Mutating a minibinder against a DUF4183 domain-containing protein

The target is a DUF4183 domain-containing protein from Bacillaceae.

Target sequence: MRKSRFIQNGINYAPLLPPKGCQNIYPYLTPEKTTSILKTSTYQYVAFSDGLKRMFTNGDGSNEYSTSGIFSPDNVSYMNLFINAMLQPPFLYSVREGVLTLTSSDIPPAGTPIILQFVIIHQE

Starting binder: GESEEEKIVRVALEYLEKHGDLNPEPFEFSMKEFPNVQFQVIKDKNGDFFLLIRTPDGKTFAVKLKQ

Backbone model:
Amino acid sequence: MRKSRFIQNGINYAPLLPPKGCQNIYPYLTPEKTTSILKTSTYQYVAFSDGLKRMFTNGDGSNEYSTSGIFSPDNVSYMNLFINAMLQPPFLYSVREGVLTLTSSDIPPAGTPIILQFVIIHQE
Amino acid sequence: GESEEEKIVRVALEYLEKHGDLNPEPFEFSMKEFPNVQFQVIKDKNGDFFLLIRTPDGKTFAVKLKQ
């Protein structure tokens, strides 16, 4: 049914549908009626800043705290970067396989934890 | 009956429905009903939105959100 033509007398929606007159122009988050809980796999790369460098490679990772190297963004569903436990917006860094580069104006102080978290959502 | 995981999901989705807005960046939140559970809304590389949930025992799971 074309929504803008109510049109001429206008076909009404079915009783199970909400009225259509006042839709917002912005998208809304709506839950699915039958919600599927999906499995995830989560990995983390952990390094500690030296106070100087912006580029971190797989070799810079802490073997004690890391569960992975640095994945390619193409191979994961989502990434989070935490610096001193603060979530970083995506425009402040870049990632390619084996390399994390910080592009912010400030360099984290020496000893600051840098955690790059990778999330894989399994949609089966 | 409703599992604990299903209860967590139901309450969190009701909260998100009341807000109605999409955040342009990923964000995290907490709920008083589940003080030790971490919630995060994310947008994956395909543009799909998910609610990520981490329970205090370290388990993580996800629920797909529709736009």

All structures and effects on binding described here come from computation, not measurement.

The first variant carries Glu5Tyr, Glu17Val and Ile42Met. Put simply, the binder is predicted to stick far less tightly than the reference, the best design so far, here the starting one. Binder Ile42 rests against target Tyr78, while both glutamates only graze the target. The variant has no reliable placement, so the cause stays open.

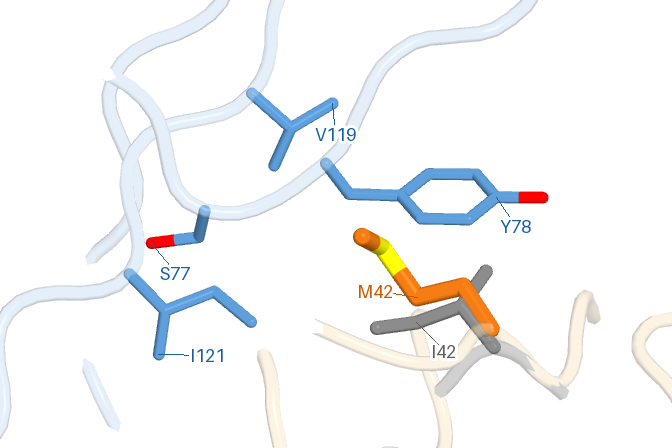
Ile42Met near target Tyr78, with the old side chain gray, the new one orange and target residues blue. Here and below, any dashes link polar atoms that lie close in one sampled model; some don't hold up in repeat predictions, and the text doesn't count them.

Assuming the binder acquires Leu52Phe, Phe61Ile and Ala62Gly, the modelled complex is much less stable. In the reference, binder Leu52 meets target Val119 and Ile121, and binder Phe61 meets target Ile37. Binder Ala62 touches target Ile121 and pairs backbones with target Leu38. No convincing complex emerges, possibly because flexible glycine loosens that pairing or the larger ring crowds its neighbours.

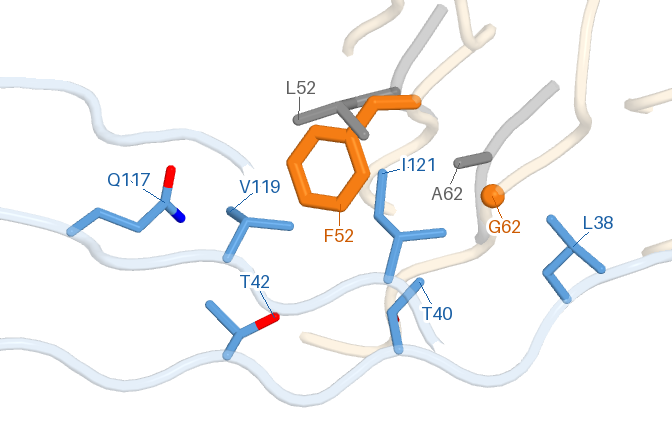
Ala62Gly and Leu52Phe with target Leu38, Val119 and Ile121.

Between the reference and a variant with Glu5Asp, Glu17Ser and Phe50Ser, the better predicted binder is the reference. Binder Phe50 covers target Leu38, Ile121 and Gln123, whereas serine only brushes target Ile121. The glutamates contribute little contact, so lost hydrophobic cover is the likeliest cause.

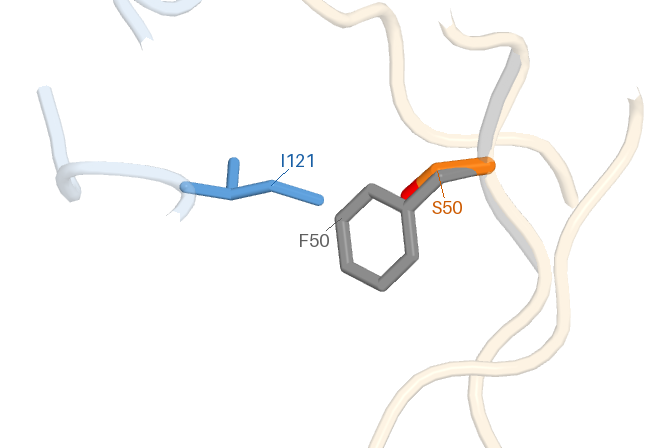
Phe50Ser beside target Ile121.

Phe50His, Lys64Glu and Lys66Val are expected to weaken binding greatly. The variant cannot be placed with confidence. Histidine is more polar than the ring it replaces, and both binder lysines lie near target Glu32, which a new glutamate could repel.

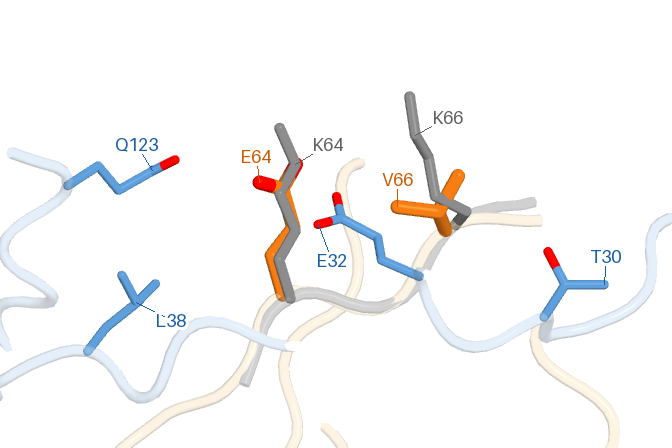
Lys66Val and Lys64Glu near target Thr30 and Glu32.

Predicted affinity after Asp21Glu, Arg54Gln and Thr60Ser stands above that of the reference. Binder Gln54 hydrogen-bonds to target Gln117, where arginine had no lasting contact; amides suit each other because each both donates and accepts hydrogen bonds. In a binder loop, the longer Glu21 reaches target Tyr26, while binder Ser60 preserves the hydrogen bonds to target Thr40. Either new contact may help, and this variant becomes the reference.

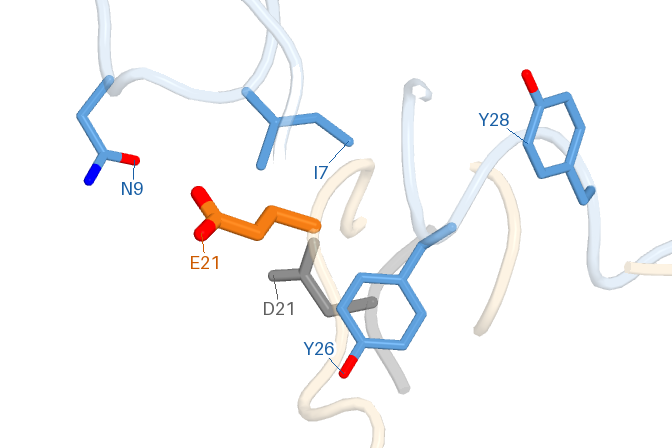
Asp21Glu with target Tyr26 and Tyr28.

With Glu17Lys, Asn23Ser and Lys43Arg, the binder is predicted to stick about as tightly as before. Binder Lys17 gains contact with target Pro31, and binder position 23 trades a backbone hydrogen bond to target Tyr26 for contact with target Tyr13. Binder Arg43 remains peripheral. Gains and losses may cancel, and the reference stays.

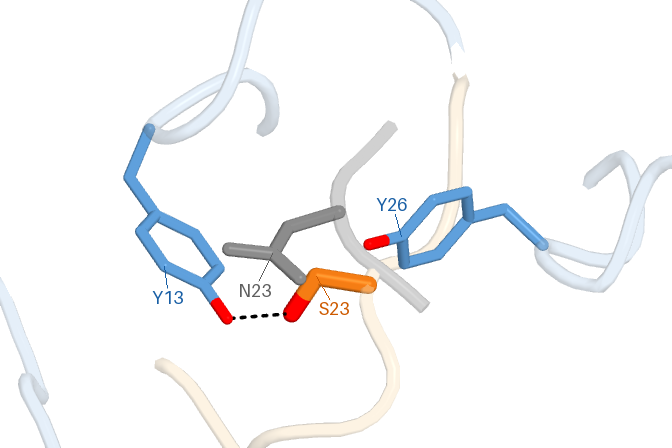
Asn23Ser with target Tyr13 and Tyr26.

If the binder takes on Val9Ala, Pro26His and Asp48Glu, the computed complex is more stable. Binder His26 lies against target Leu87, where proline only skimmed target Tyr78. Binder Glu48, a carbon longer than aspartate, reaches a hydrogen bond with target Gln123. These gains may outweigh the looser contact of binder Ala9 with target Ile37. All three mutations carry forward.

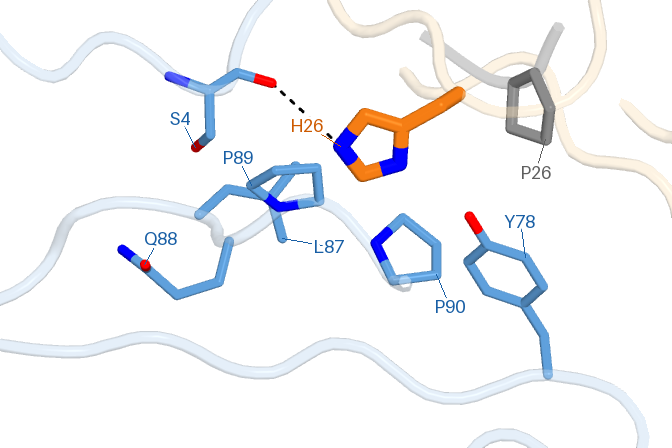
Pro26His near target Tyr78, Leu87 and Pro90.

Of the reference and a variant with Glu5Arg, Phe50Asn and Ala62Lys, the predictions strongly prefer the reference. No dependable binding arrangement is found. Binder Phe50 and Ala62 both face target Leu38 and Ile121, a greasy surface that probably offers little to an amide or a long, charged side chain.

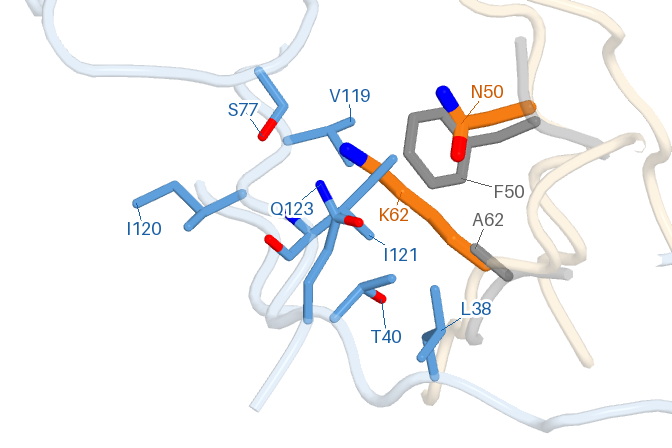
Ala62Lys and Phe50Asn with target Leu38 and Ile121.

Leu22Asn, Phe29Pro and Glu48Lys are expected to weaken binding. Binder positions 22 and 29 lose faint contacts, and position 48 loses its hydrogen bond to target Gln123. The binder shifts, and its Gln40 and Gln54 release target Asn80 and Gln117. Proline, which lacks a backbone NH, may distort the binder's first strand.

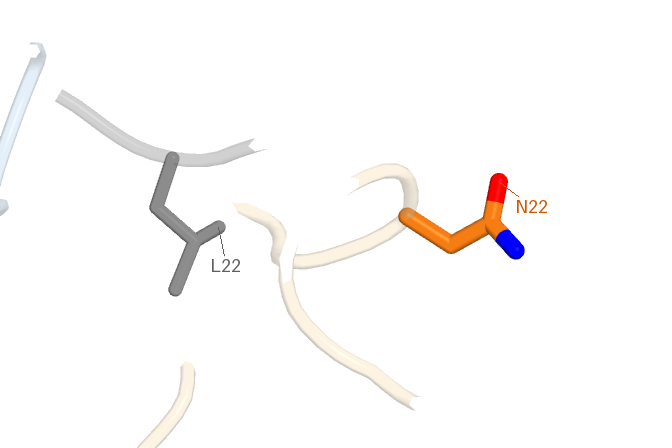
Leu22Asn, with no target residue close enough to draw.

After His26Pro, Glu28Ser and Ala62Glu, modelled affinity falls far below that of the reference. The contacts of binder His26 with target Leu87 and binder Glu28 with target Arg5 are at stake, but the variant's position is too uncertain to inspect. Earlier references tolerate Pro26, so a charge at binder position 62, beside target Ile121, is the stronger suspect.

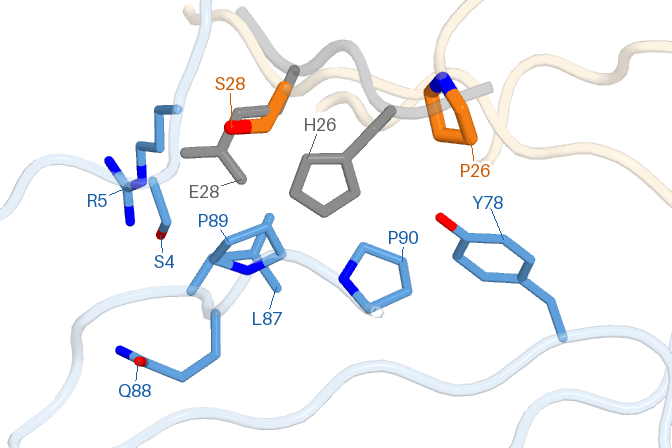
His26Pro and Glu28Ser near target Arg5 and Leu87.

In short, Gly20Pro, Glu28Ile and Met31Ile make the binder stick more tightly in the prediction. Binder position 28, on the first strand, leaves target Arg5 and settles against target Phe82 and Leu87. Isoleucine suits both a strand and these nonpolar partners, making it the likeliest contributor. Binder Pro20 makes only glancing contact, and Ile31 nothing steady. This variant is the new reference.

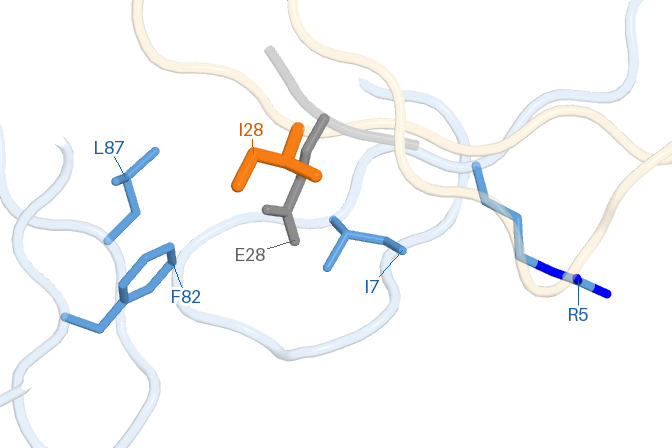
Glu28Ile with target Arg5, Phe82 and Leu87.

Should the binder acquire Ile28Tyr, Lys32Leu and Ile42Leu, the predicted complex is less stable. Binder Tyr28 keeps target Phe82 and hydrogen-bonds to target Asn80 and Gln117, but gives up target Leu87. Binder Leu32 finds target Arg5, and Leu42 still meets target Tyr78. New hydrogen bonds must displace water, so they may not repay the lost hydrophobic contact.

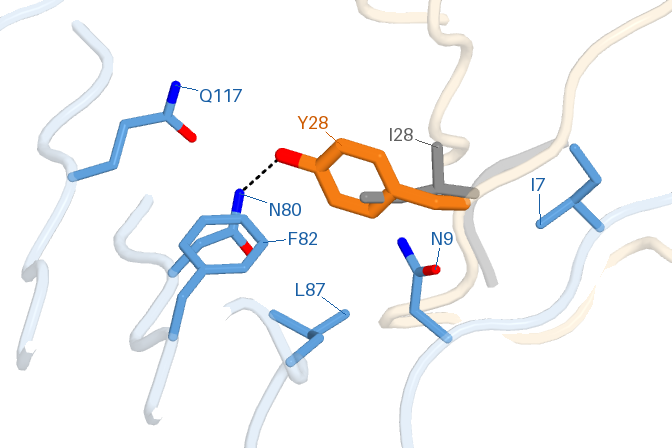
Ile28Tyr with target Asn80, Phe82, Leu87 and Gln117.

Comparing the reference with a variant carrying Ser30Val, Gln40Tyr and Gln54Thr, the better predicted binder is the reference by far. Binder position 40 swaps its hydrogen bond with target Asn80 for one with target Tyr78, and the shorter binder Thr54 misses target Gln117. Binder Val30 adds no steady contact, and Ile28 slips off target Phe82 and Leu87. The glutamines may help hold this side of the binder in position.

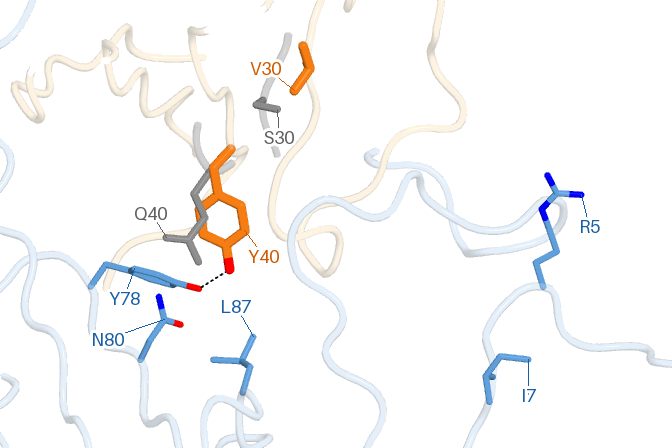
Gln40Tyr and Ser30Val near target Tyr78 and Asn80.

His26Leu, Phe49Tyr and Val63Phe are expected to reduce binding. Binder position 26 loses target Pro90, its partner in the current reference, and position 49 keeps target Leu29 but loses Pro27. Binder position 63 moves from target Thr35 to Ser36 and Ile37. Its added bulk may contribute to the binder's shift, which separates binder Gln54 from target Gln117.

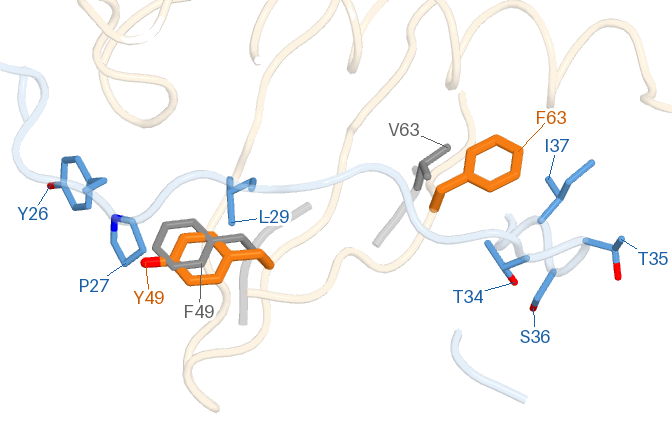
Val63Phe and Phe49Tyr with target Pro27, Leu29, Thr35 and Ile37.

Computed affinity with Glu48Lys, Val63Tyr and Lys66Gln sits below that of the reference. Binder Lys48 misses target Gln123, while binder Gln66 retains the backbone pairing with target Thr30 and the contact with Glu32. Binder Tyr63 spreads over target Thr35, Ser36 and Ile37, and the binder shifts again. Touching more of the target need not mean a better fit.

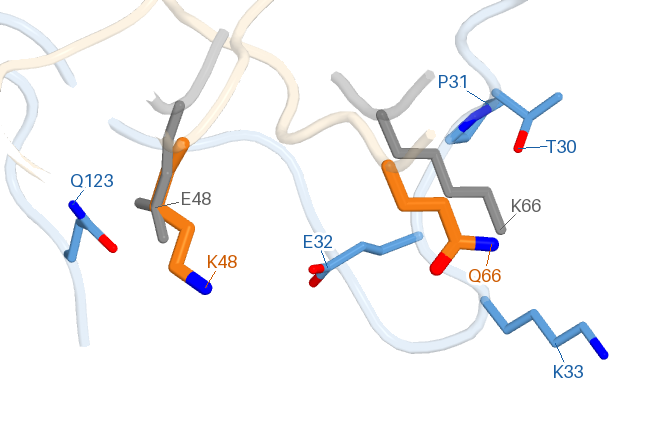
Lys66Gln and Glu48Lys with target Thr30, Glu32 and Gln123.

Simply stated, Ile28Leu, Glu48Tyr and Phe61His leave the binder sticking less tightly in the model. Binder Leu28 keeps target Phe82 but exchanges Leu87 for Tyr13, hinting that shape matters as well as greasiness. Binder Tyr48 has no lasting partner, and binder His61 stays against target Ile37 but loses the backbone hydrogen bond to target Thr40.

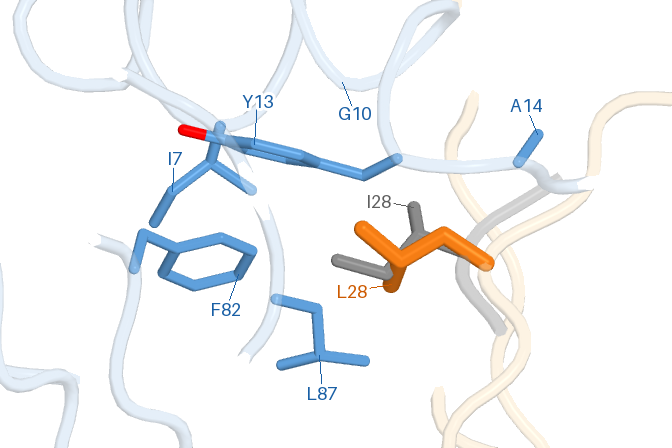
Ile28Leu with target Tyr13, Phe82 and Leu87.

Assuming the binder gains Leu13Tyr, Ile42Glu and Asp44Thr, the modelled complex is much less stable. On the binder's helix, position 13 keeps target Pro31 and trades Thr35 for Thr30. Binder positions 42 and 44 still meet target Tyr78 and Ser77, but burying a charge against that ring is probably costly. Binder Gln54 also loses target Gln117.

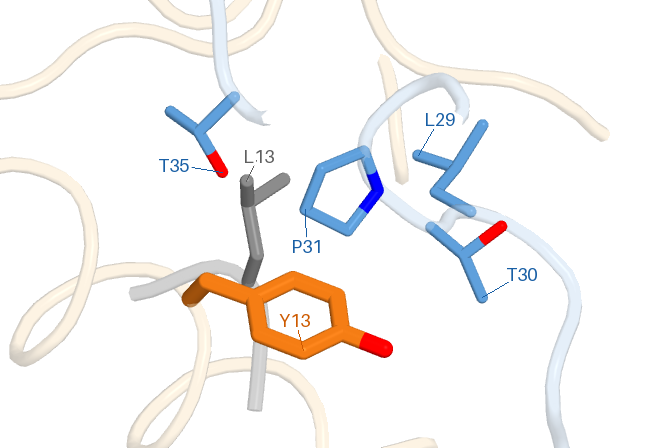
Leu13Tyr with target Thr30, Pro31 and Thr35.

Between the reference and a variant with Glu5Arg, Gln40Lys and Lys64Asn, the reference is the far better predicted binder. Binder Lys40 loses the hydrogen bond to target Asn80, and the short, neutral binder Asn64 loses the salt bridge to target Glu32. Binder Ile28 and Glu48 also lose their partners. Binder Arg5 leans on target Ile37, apparently too little to compensate.

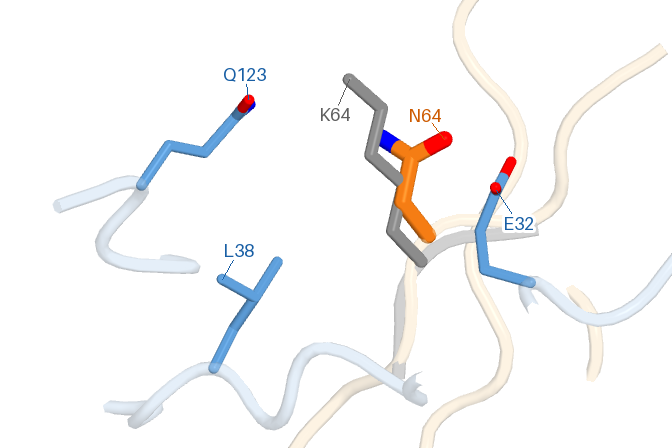
Lys64Asn with target Glu32, Leu38 and Gln123.

Tyr15Ile, Glu48His and Lys66Leu are expected to leave binding about as it is, and the reference stays. Binder position 15 has no steady contact either way. Binder Leu66 keeps the backbone pairing with target Thr30, which needs no particular side chain. Binder His48 loses target Gln123, so that hydrogen bond is either dispensable or offset by new contacts of binder Glu21 and Asn23 with target Tyr26 and Pro27.

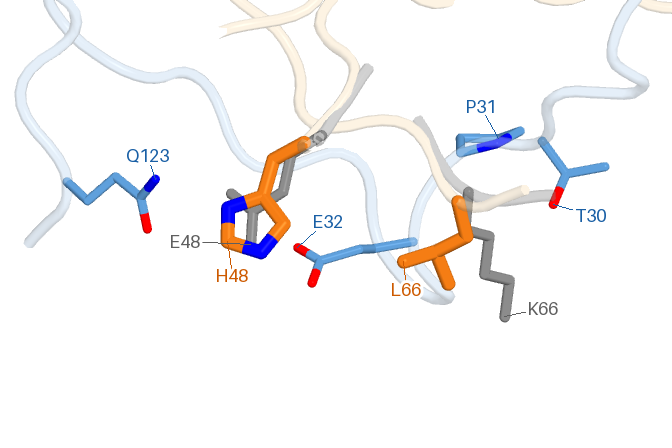
Lys66Leu and Glu48His with target Thr30, Glu32 and Gln123.

The best design overall combines Val9Ala, Gly20Pro, Asp21Glu, Pro26His, Glu28Ile, Met31Ile, Asp48Glu, Arg54Gln and Thr60Ser. It is predicted to bind far better than the starting design, with a confidently modelled interface.

Final binder: GESEEEKIARVALEYLEKHPELNPEHFIFSIKEFPNVQFQVIKDKNGEFFLLIQTPDGKSFAVKLKQ

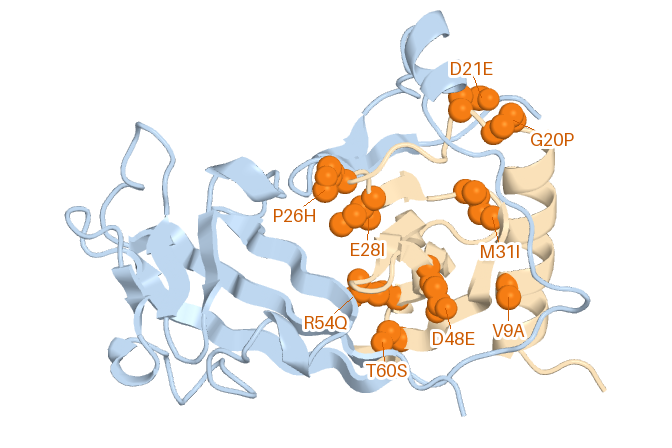
The final complex, with the target pale blue, the binder pale orange and side chains that differ from the start as orange spheres.

The predictions favor a binder whose last strand pairs with the target backbone at Leu38 and Thr30, supported by well-fitted nonpolar side chains. Binder Phe50 and a small Ala62 cover target Leu38 and Ile121, binder Ile42 meets target Tyr78, and binder Ile28 fits target Phe82 and Leu87. Around these, they favor binder glutamines at 40 and 54 for target Asn80 and Gln117, a lysine at 64 for target Glu32, and a histidine at 26 near target Pro90. Binder positions 48 and 66 appear more forgiving.

Because the mutations come in groups, each preference is an inference. On that footing, the predictions argue against polar replacements at binder position 50, glycine or charge at 62, charge at 42, large rings at 63, and any change that pulls binder Ile28 or the two glutamines away from their partners.